The starting design is a 93-residue helical minibinder that rests its first two helices against the strands and neighbouring loops of its target, the urease accessory protein UreE from Pseudarthrobacter chlorophenolicus. All structures and binding changes described here are computed, and none has been checked by experiment.

Target sequence: MIIDKVLGNLHDLPENDLAAYTGLHREKVVLPSAQLVKRIQRATTDHGNEIGIRLASGSGDLRDGDILHVADTNMIVVSVLPTDVLVIAPRTIHEMGVTAHSLGNRHLQAQFFDADSEYGAAVMVCAYDHTVEDYLTHAGVPYTRQERVLPVPFRHAEHSH

Starting binder: SKAEEYIPAMKGLANYKGEVDLDKVHDVLFVLQLEIREDPGRIEMLLDALKREGAKEKHLNKLRRMLKELREAKTIDESFMKEFLALIKEIFK

Here is the predicted structure of the unmutated complex.
Amino acid sequence: MIIDKVLGNLHDLPENDLAAYTGLHREKVVLPSAQLVKRIQRATTDHGNEIGIRLASGSGDLRDGDILHVADTNMIVVSVLPTDVLVIAPRTIHEMGVTAHSLGNRHLQAQFFDADSEYGAAVMVCAYDHTVEDYLTHAGVPYTRQERVLPVPFRHAEHSH
Amino acid sequence: SKAEEYIPAMKGLANYKGEVDLDKVHDVLFVLQLEIREDPGRIEMLLDALKREGAKEKHLNKLRRMLKELREAKTIDESFMKEFLALIKEIFK
């Protein structure tokens, strides 16, 4: 079976569209975050089925909850493994600005969330790196190390437009 | 075209600096195997796309033979992966 497009995402679908998937068994493609950027890859489902992923150039990255296939009683969905991250919670706008600028100069990718998020505060999230942890500790910037399922993968800075 | 979507992946493998992980070569070949089993005409579509990008006919002829073999293969062994990698390095040189 070749998967050439993502049919939707379980996290984004409005209630009416989710009804189409109610009662379907969810066969999972379990992926580490680093593989979400691969447009062409072999994947094995939690049922032991081998599938080919071949997404068109210019497609977005895979995400947790992406729907790859739908059949009469079954669907195939992407399930992303948790990533080891630093959840950085600067105390002021100034501290956030200094921290984000300093870490951005290190070619680090980050995601930003506000207090409405699952984090409950304004945070900067990046992949775990001991040198980043050393910076945060030295600078006195509040942070925690966690395992999290990221909504989108980290991107390499040199590929930003 | 569906066949053209493999060209960036092949270029990525061919131009990678350092030791190429054969698991990455296997992934591309596995998905390509499924593609050409679904529609054998996609072999010529891929070769035509590579010709438009300047691939030499001798390399295209070798790739055609390899893709026909891939279509019929039960497994994708290490020697086939190494031969494919060497060929695409010549194509995108």

From helix 1, the binder's Lys2, Glu5 and Tyr6 gather around target Arg54. From helix 2, His26, Asp27 and Phe30 meet target Arg42, while the binder's Val31 covers target Ile40 and Gly52. Further along, binder Leu34 and Glu35 lie against target Ile2, and Glu35 forms a salt bridge with target Arg54.

Each candidate makes one mutation in the template, meaning the best design so far.

## Candidate 1: Glu5 to Asp

The binder with Glu5 to Asp is predicted to be comparable to the template. Glutamate forms a salt bridge with target Arg39 and hydrogen bonds with Ser57. The shorter aspartate gives these up and pairs with target Arg54, apparently an even trade. Glu5 stays for now.

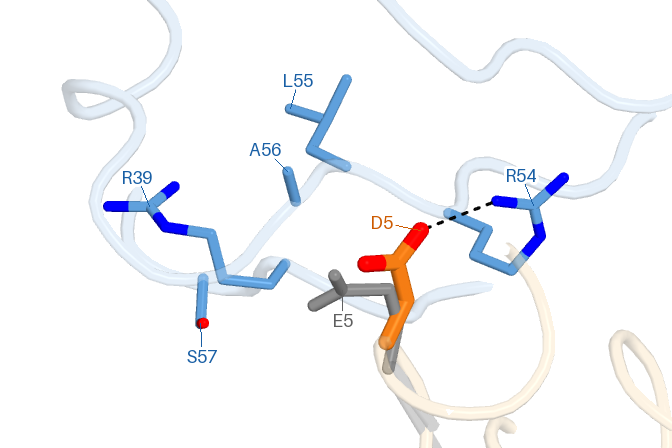
Glu5 to Asp, with the old side chain gray, the new one orange, and target residues including Arg39, Arg54 and Ser57 blue. In every panel, a dashed line is a polar contact in that particular model; the discussion ignores those that don't recur across predictions.

## Candidate 2: Val28 to Tyr

The sequence containing Val28 to Tyr is predicted to bind more loosely. On helix 2, valine only grazes target Ile40, whereas tyrosine presses against it. Meanwhile binder Glu5 loses contact with target Arg54, so the bulky ring may disturb the fit nearby. The template keeps valine.

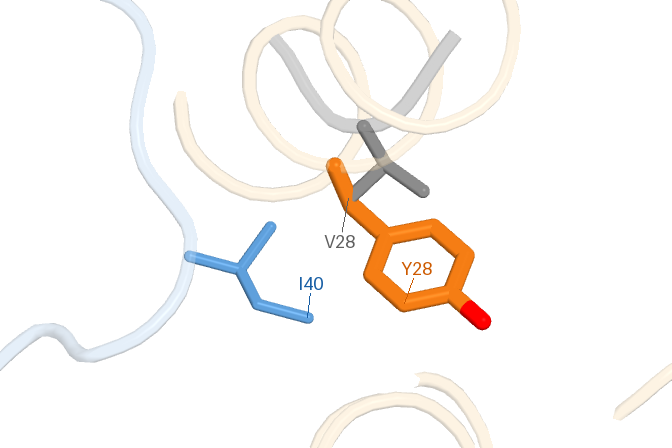
Val28 to Tyr beside target Ile40.

## Candidate 3: Glu5 to Tyr

Changing Glu5 to Tyr does essentially nothing to predicted binding. The polar links to target Arg39 and Ser57 disappear, and the ring lies along Arg54, Leu55 and Ala56. Broader surface contact may make up for those links. The mutation is not kept.

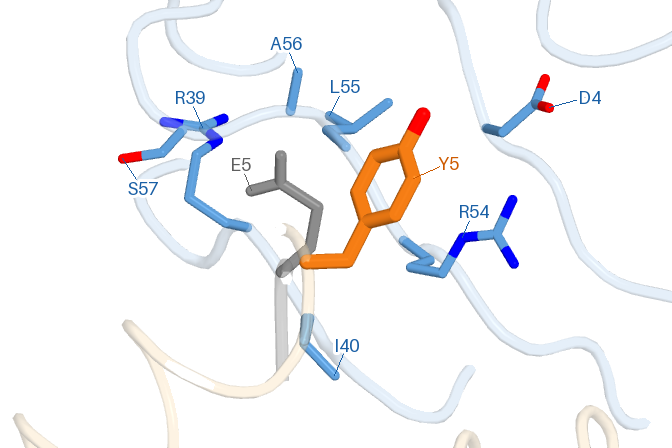
Glu5 to Tyr near target Arg39 and the stretch from Arg54 to Ser57.

## Candidate 4: Tyr6 to Trp

With Tyr6 to Trp, predicted binding goes down. Both rings sit against target Ile40 and Arg54, but with tryptophan the binder's Lys2 and Glu5 no longer rest on that arginine. The larger ring may crowd this end of helix 1, and tyrosine stays.

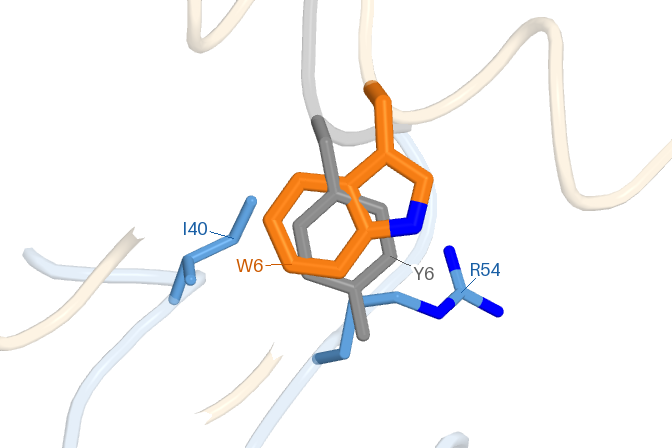
Tyr6 to Trp with target Ile40 and Arg54.

## Candidate 5: Asp27 to Tyr

For the Asp27 to Tyr variant, computed binding is far weaker than the template's. Aspartate, on helix 2, touches target Gln41 and forms a salt bridge with target Arg42. The variant cannot be placed reliably on the target, so its contacts are unknown. Replacing a small, charge-paired side chain with a large neutral one is a plausible cause. Asp27 remains.

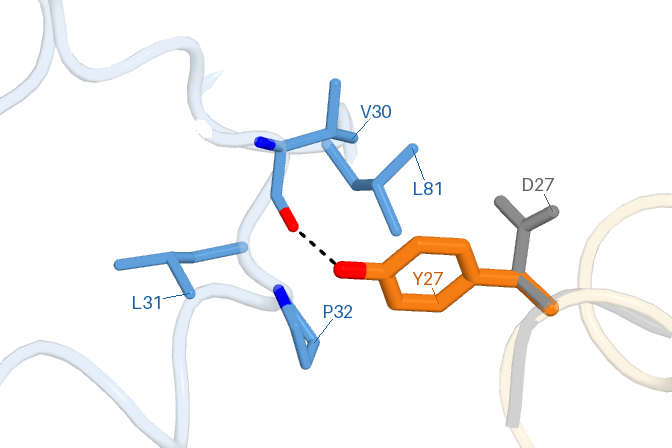
Asp27 to Tyr, with the template superimposed on the candidate's pose and target Val30, Leu31, Pro32 and Leu81 drawn.

## Candidate 6: Lys2 to Glu

The binder with Lys2 to Glu is expected to bind about as well as the template. Lysine holds a positive charge near the positive Arg54 of the target. Glutamate removes that mismatch and still touches the arginine, but forms no salt bridge. Reversing the charge seems insufficient here, and the template is unchanged.

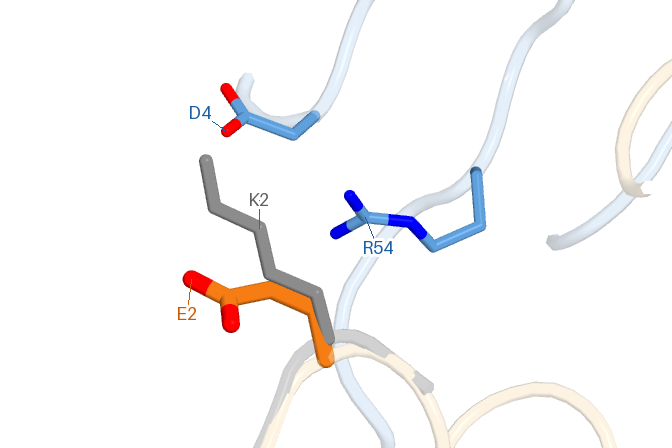
Lys2 to Glu with target Asp4 and Arg54.

## Candidate 7: Lys24 to Asp

The sequence containing Lys24 to Asp is predicted to bind more tightly. Lysine at this helix 2 position has no lasting contact with the target, while aspartate forms a salt bridge with Lys38 in a target loop. The new pairing probably explains the gain, even though binder Asp27 loses its bridge to target Arg42 in this model. This candidate becomes the template.

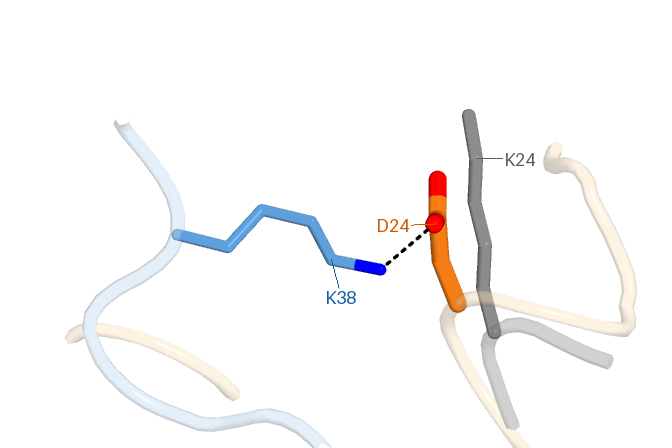
Lys24 to Asp beside target Lys38.

## Candidate 8: Pro8 to Gln

Changing Pro8 to Gln makes almost no difference to modelled binding. Either side chain merely brushes target Ser57 from helix 1, which suggests a peripheral position that contributes little. Proline is retained.

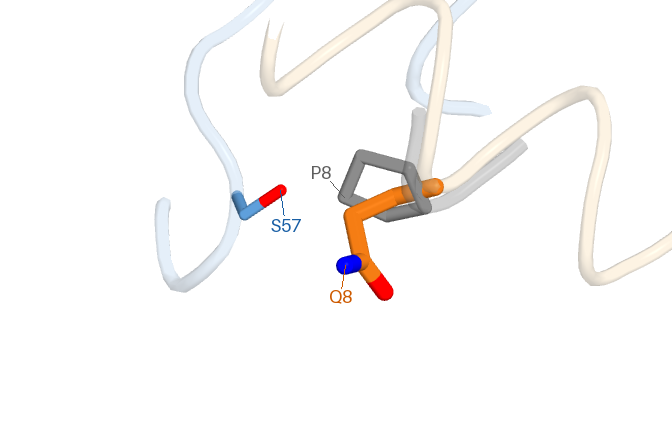
Pro8 to Gln beside target Ser57.

## Candidate 9: Glu5 to Phe

With Glu5 to Phe, predicted binding falls. In the current template, glutamate touches target Arg54 and Ala56 and hydrogen bonds to the backbone of Ser57. Phenylalanine adds contact with target Leu55 but cannot make that bond.

Tyrosine made much the same exchange without penalty, so the lost bond is an incomplete explanation. The missing hydroxyl or the different template could matter. The mutation is dropped.

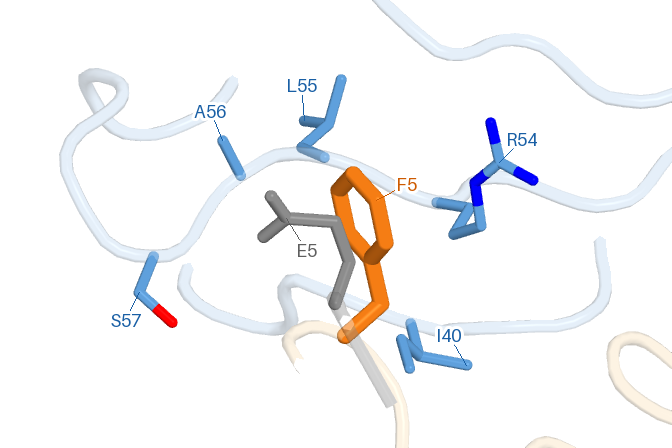
Glu5 to Phe with target Ile40 and Arg54 through Ser57.

## Candidate 10: Glu5 to Asp

For Glu5 to Asp, now alongside binder Asp24, computed binding is slightly stronger than the template's. Aspartate keeps contact with target Arg54 and Ala56, and exchanges the Ser57 backbone hydrogen bond for a salt bridge with Arg54.

The same mutation was neutral earlier. In this template glutamate already lacks its bridge to target Arg39, so shortening it may cost less. Asp5 is carried forward.

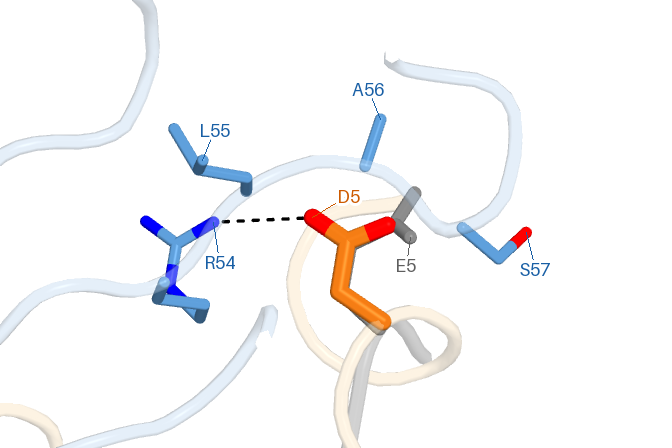
Glu5 to Asp with target Arg54, Leu55, Ala56 and Ser57.

## Candidate 11: Lys2 to Met

The binder with Lys2 to Met is predicted to be slightly stronger than the template. Methionine preserves the contact with target Arg54 without bringing a positive charge. Glutamate also removed that repulsion, to no benefit on the starting design, so an uncharged side chain or the newer surroundings may be part of the reason. Met2 joins the template.

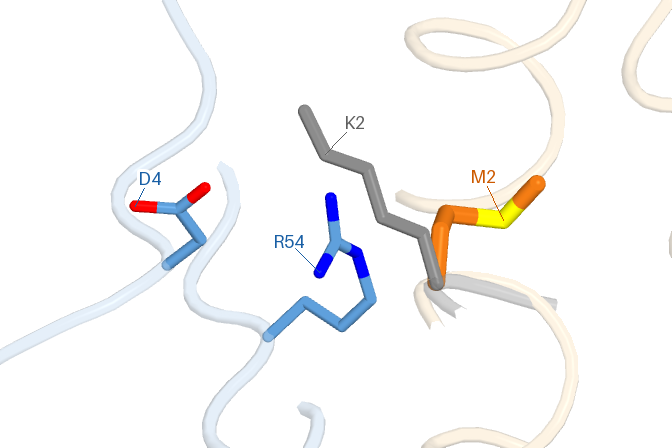
Lys2 to Met with target Asp4 and Arg54.

## Candidate 12: Asp5 to Pro

The sequence containing Asp5 to Pro binds with about the same predicted tightness. Proline touches target Arg54 and Leu55 but forfeits the salt bridge. Next door, binder Glu4 gains hydrogen bonds to target Ser57, which may compensate. Aspartate stays.

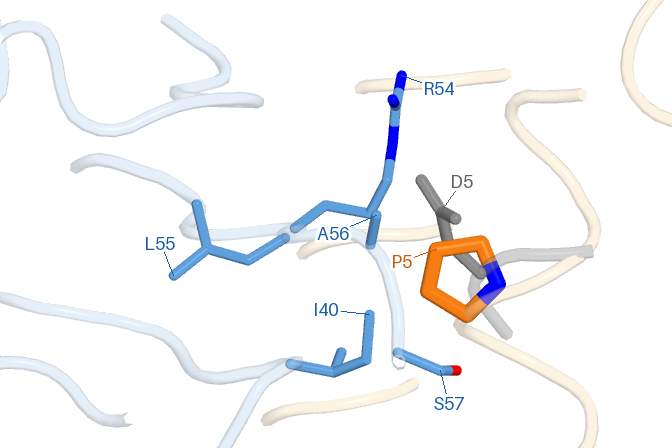
Asp5 to Pro near target Ile40 and Arg54 through Ser57.

## Candidate 13: Arg52 to Lys

Changing the binder's Arg52 to Lys has essentially no effect on predicted binding. Neither side chain steadily engages the target from helix 3, and the charge is conserved, so little would be expected to change. Arginine is kept.

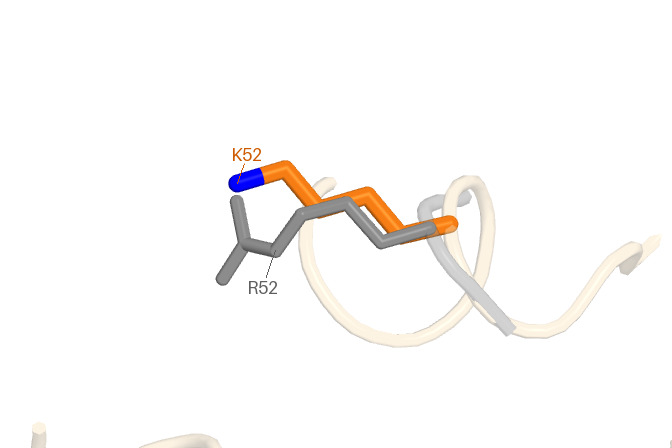
Arg52 to Lys, with no target residue near enough to draw.

## Candidate 14: Met2 to Phe

With Met2 to Phe, predicted binding stays put. The ring leans on target Arg54 as methionine does and finds no additional partner, so extra bulk seems to offer nothing. Methionine remains.

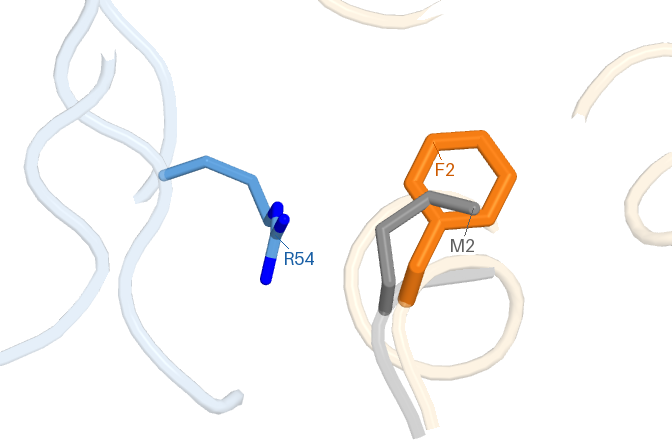
Met2 to Phe beside target Arg54.

## The resulting design

The best design is candidate 11, which combines Lys24 to Asp, Glu5 to Asp and Lys2 to Met. It is predicted to bind far better than the start, although confidence in its modelled interface is only moderate.

Final binder: SMAEDYIPAMKGLANYKGEVDLDDVHDVLFVLQLEIREDPGRIEMLLDALKREGAKEKHLNKLRRMLKELREAKTIDESFMKEFLALIKEIFK

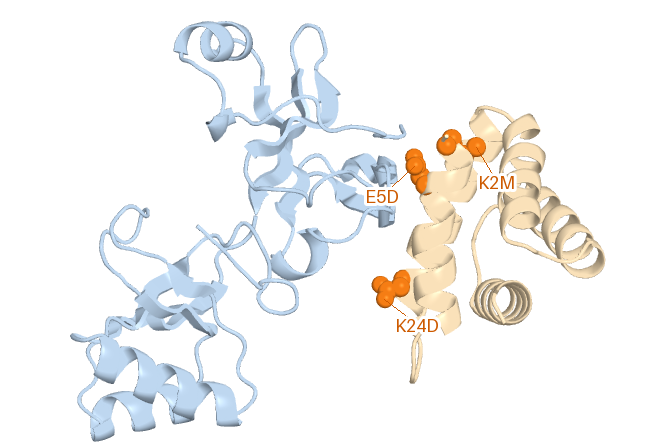
The final complex, with the target pale blue, the binder pale orange, and side chains that differ from the start as orange spheres.

## What this target wants

The predictions favor acidic side chains facing the target's positive charges. Binder Asp24 pairs with target Lys38 and gives the clearest single gain. In the final model, binder Asp27 bridges to target Lys38 and Arg42, while binder Asp5 and Glu35 pair with target Arg54.

Nonpolar contacts fill in around these pairs. The binder's Tyr6, Ala9 and Val31 cover target Ile40, its Phe30 lies against target Arg42 and Glu50, and its Leu34 meets target Ile2. Of these binder positions only Tyr6 was varied, so the roles of the others rest on the modelled structure alone.

At binder position 2, the predictions mildly favor a nonpolar side chain, with methionine and phenylalanine about equal. Position 5 depends on context: aspartate has a slight edge over glutamate once Asp24 is present, yet proline does as well, so a charge is not essential there.

The predictions argue against phenylalanine at binder position 5, tryptophan at 6, tyrosine at 28 and, most strongly, tyrosine in place of Asp27. On this surface they favor well-placed charge pairs over added aromatic bulk.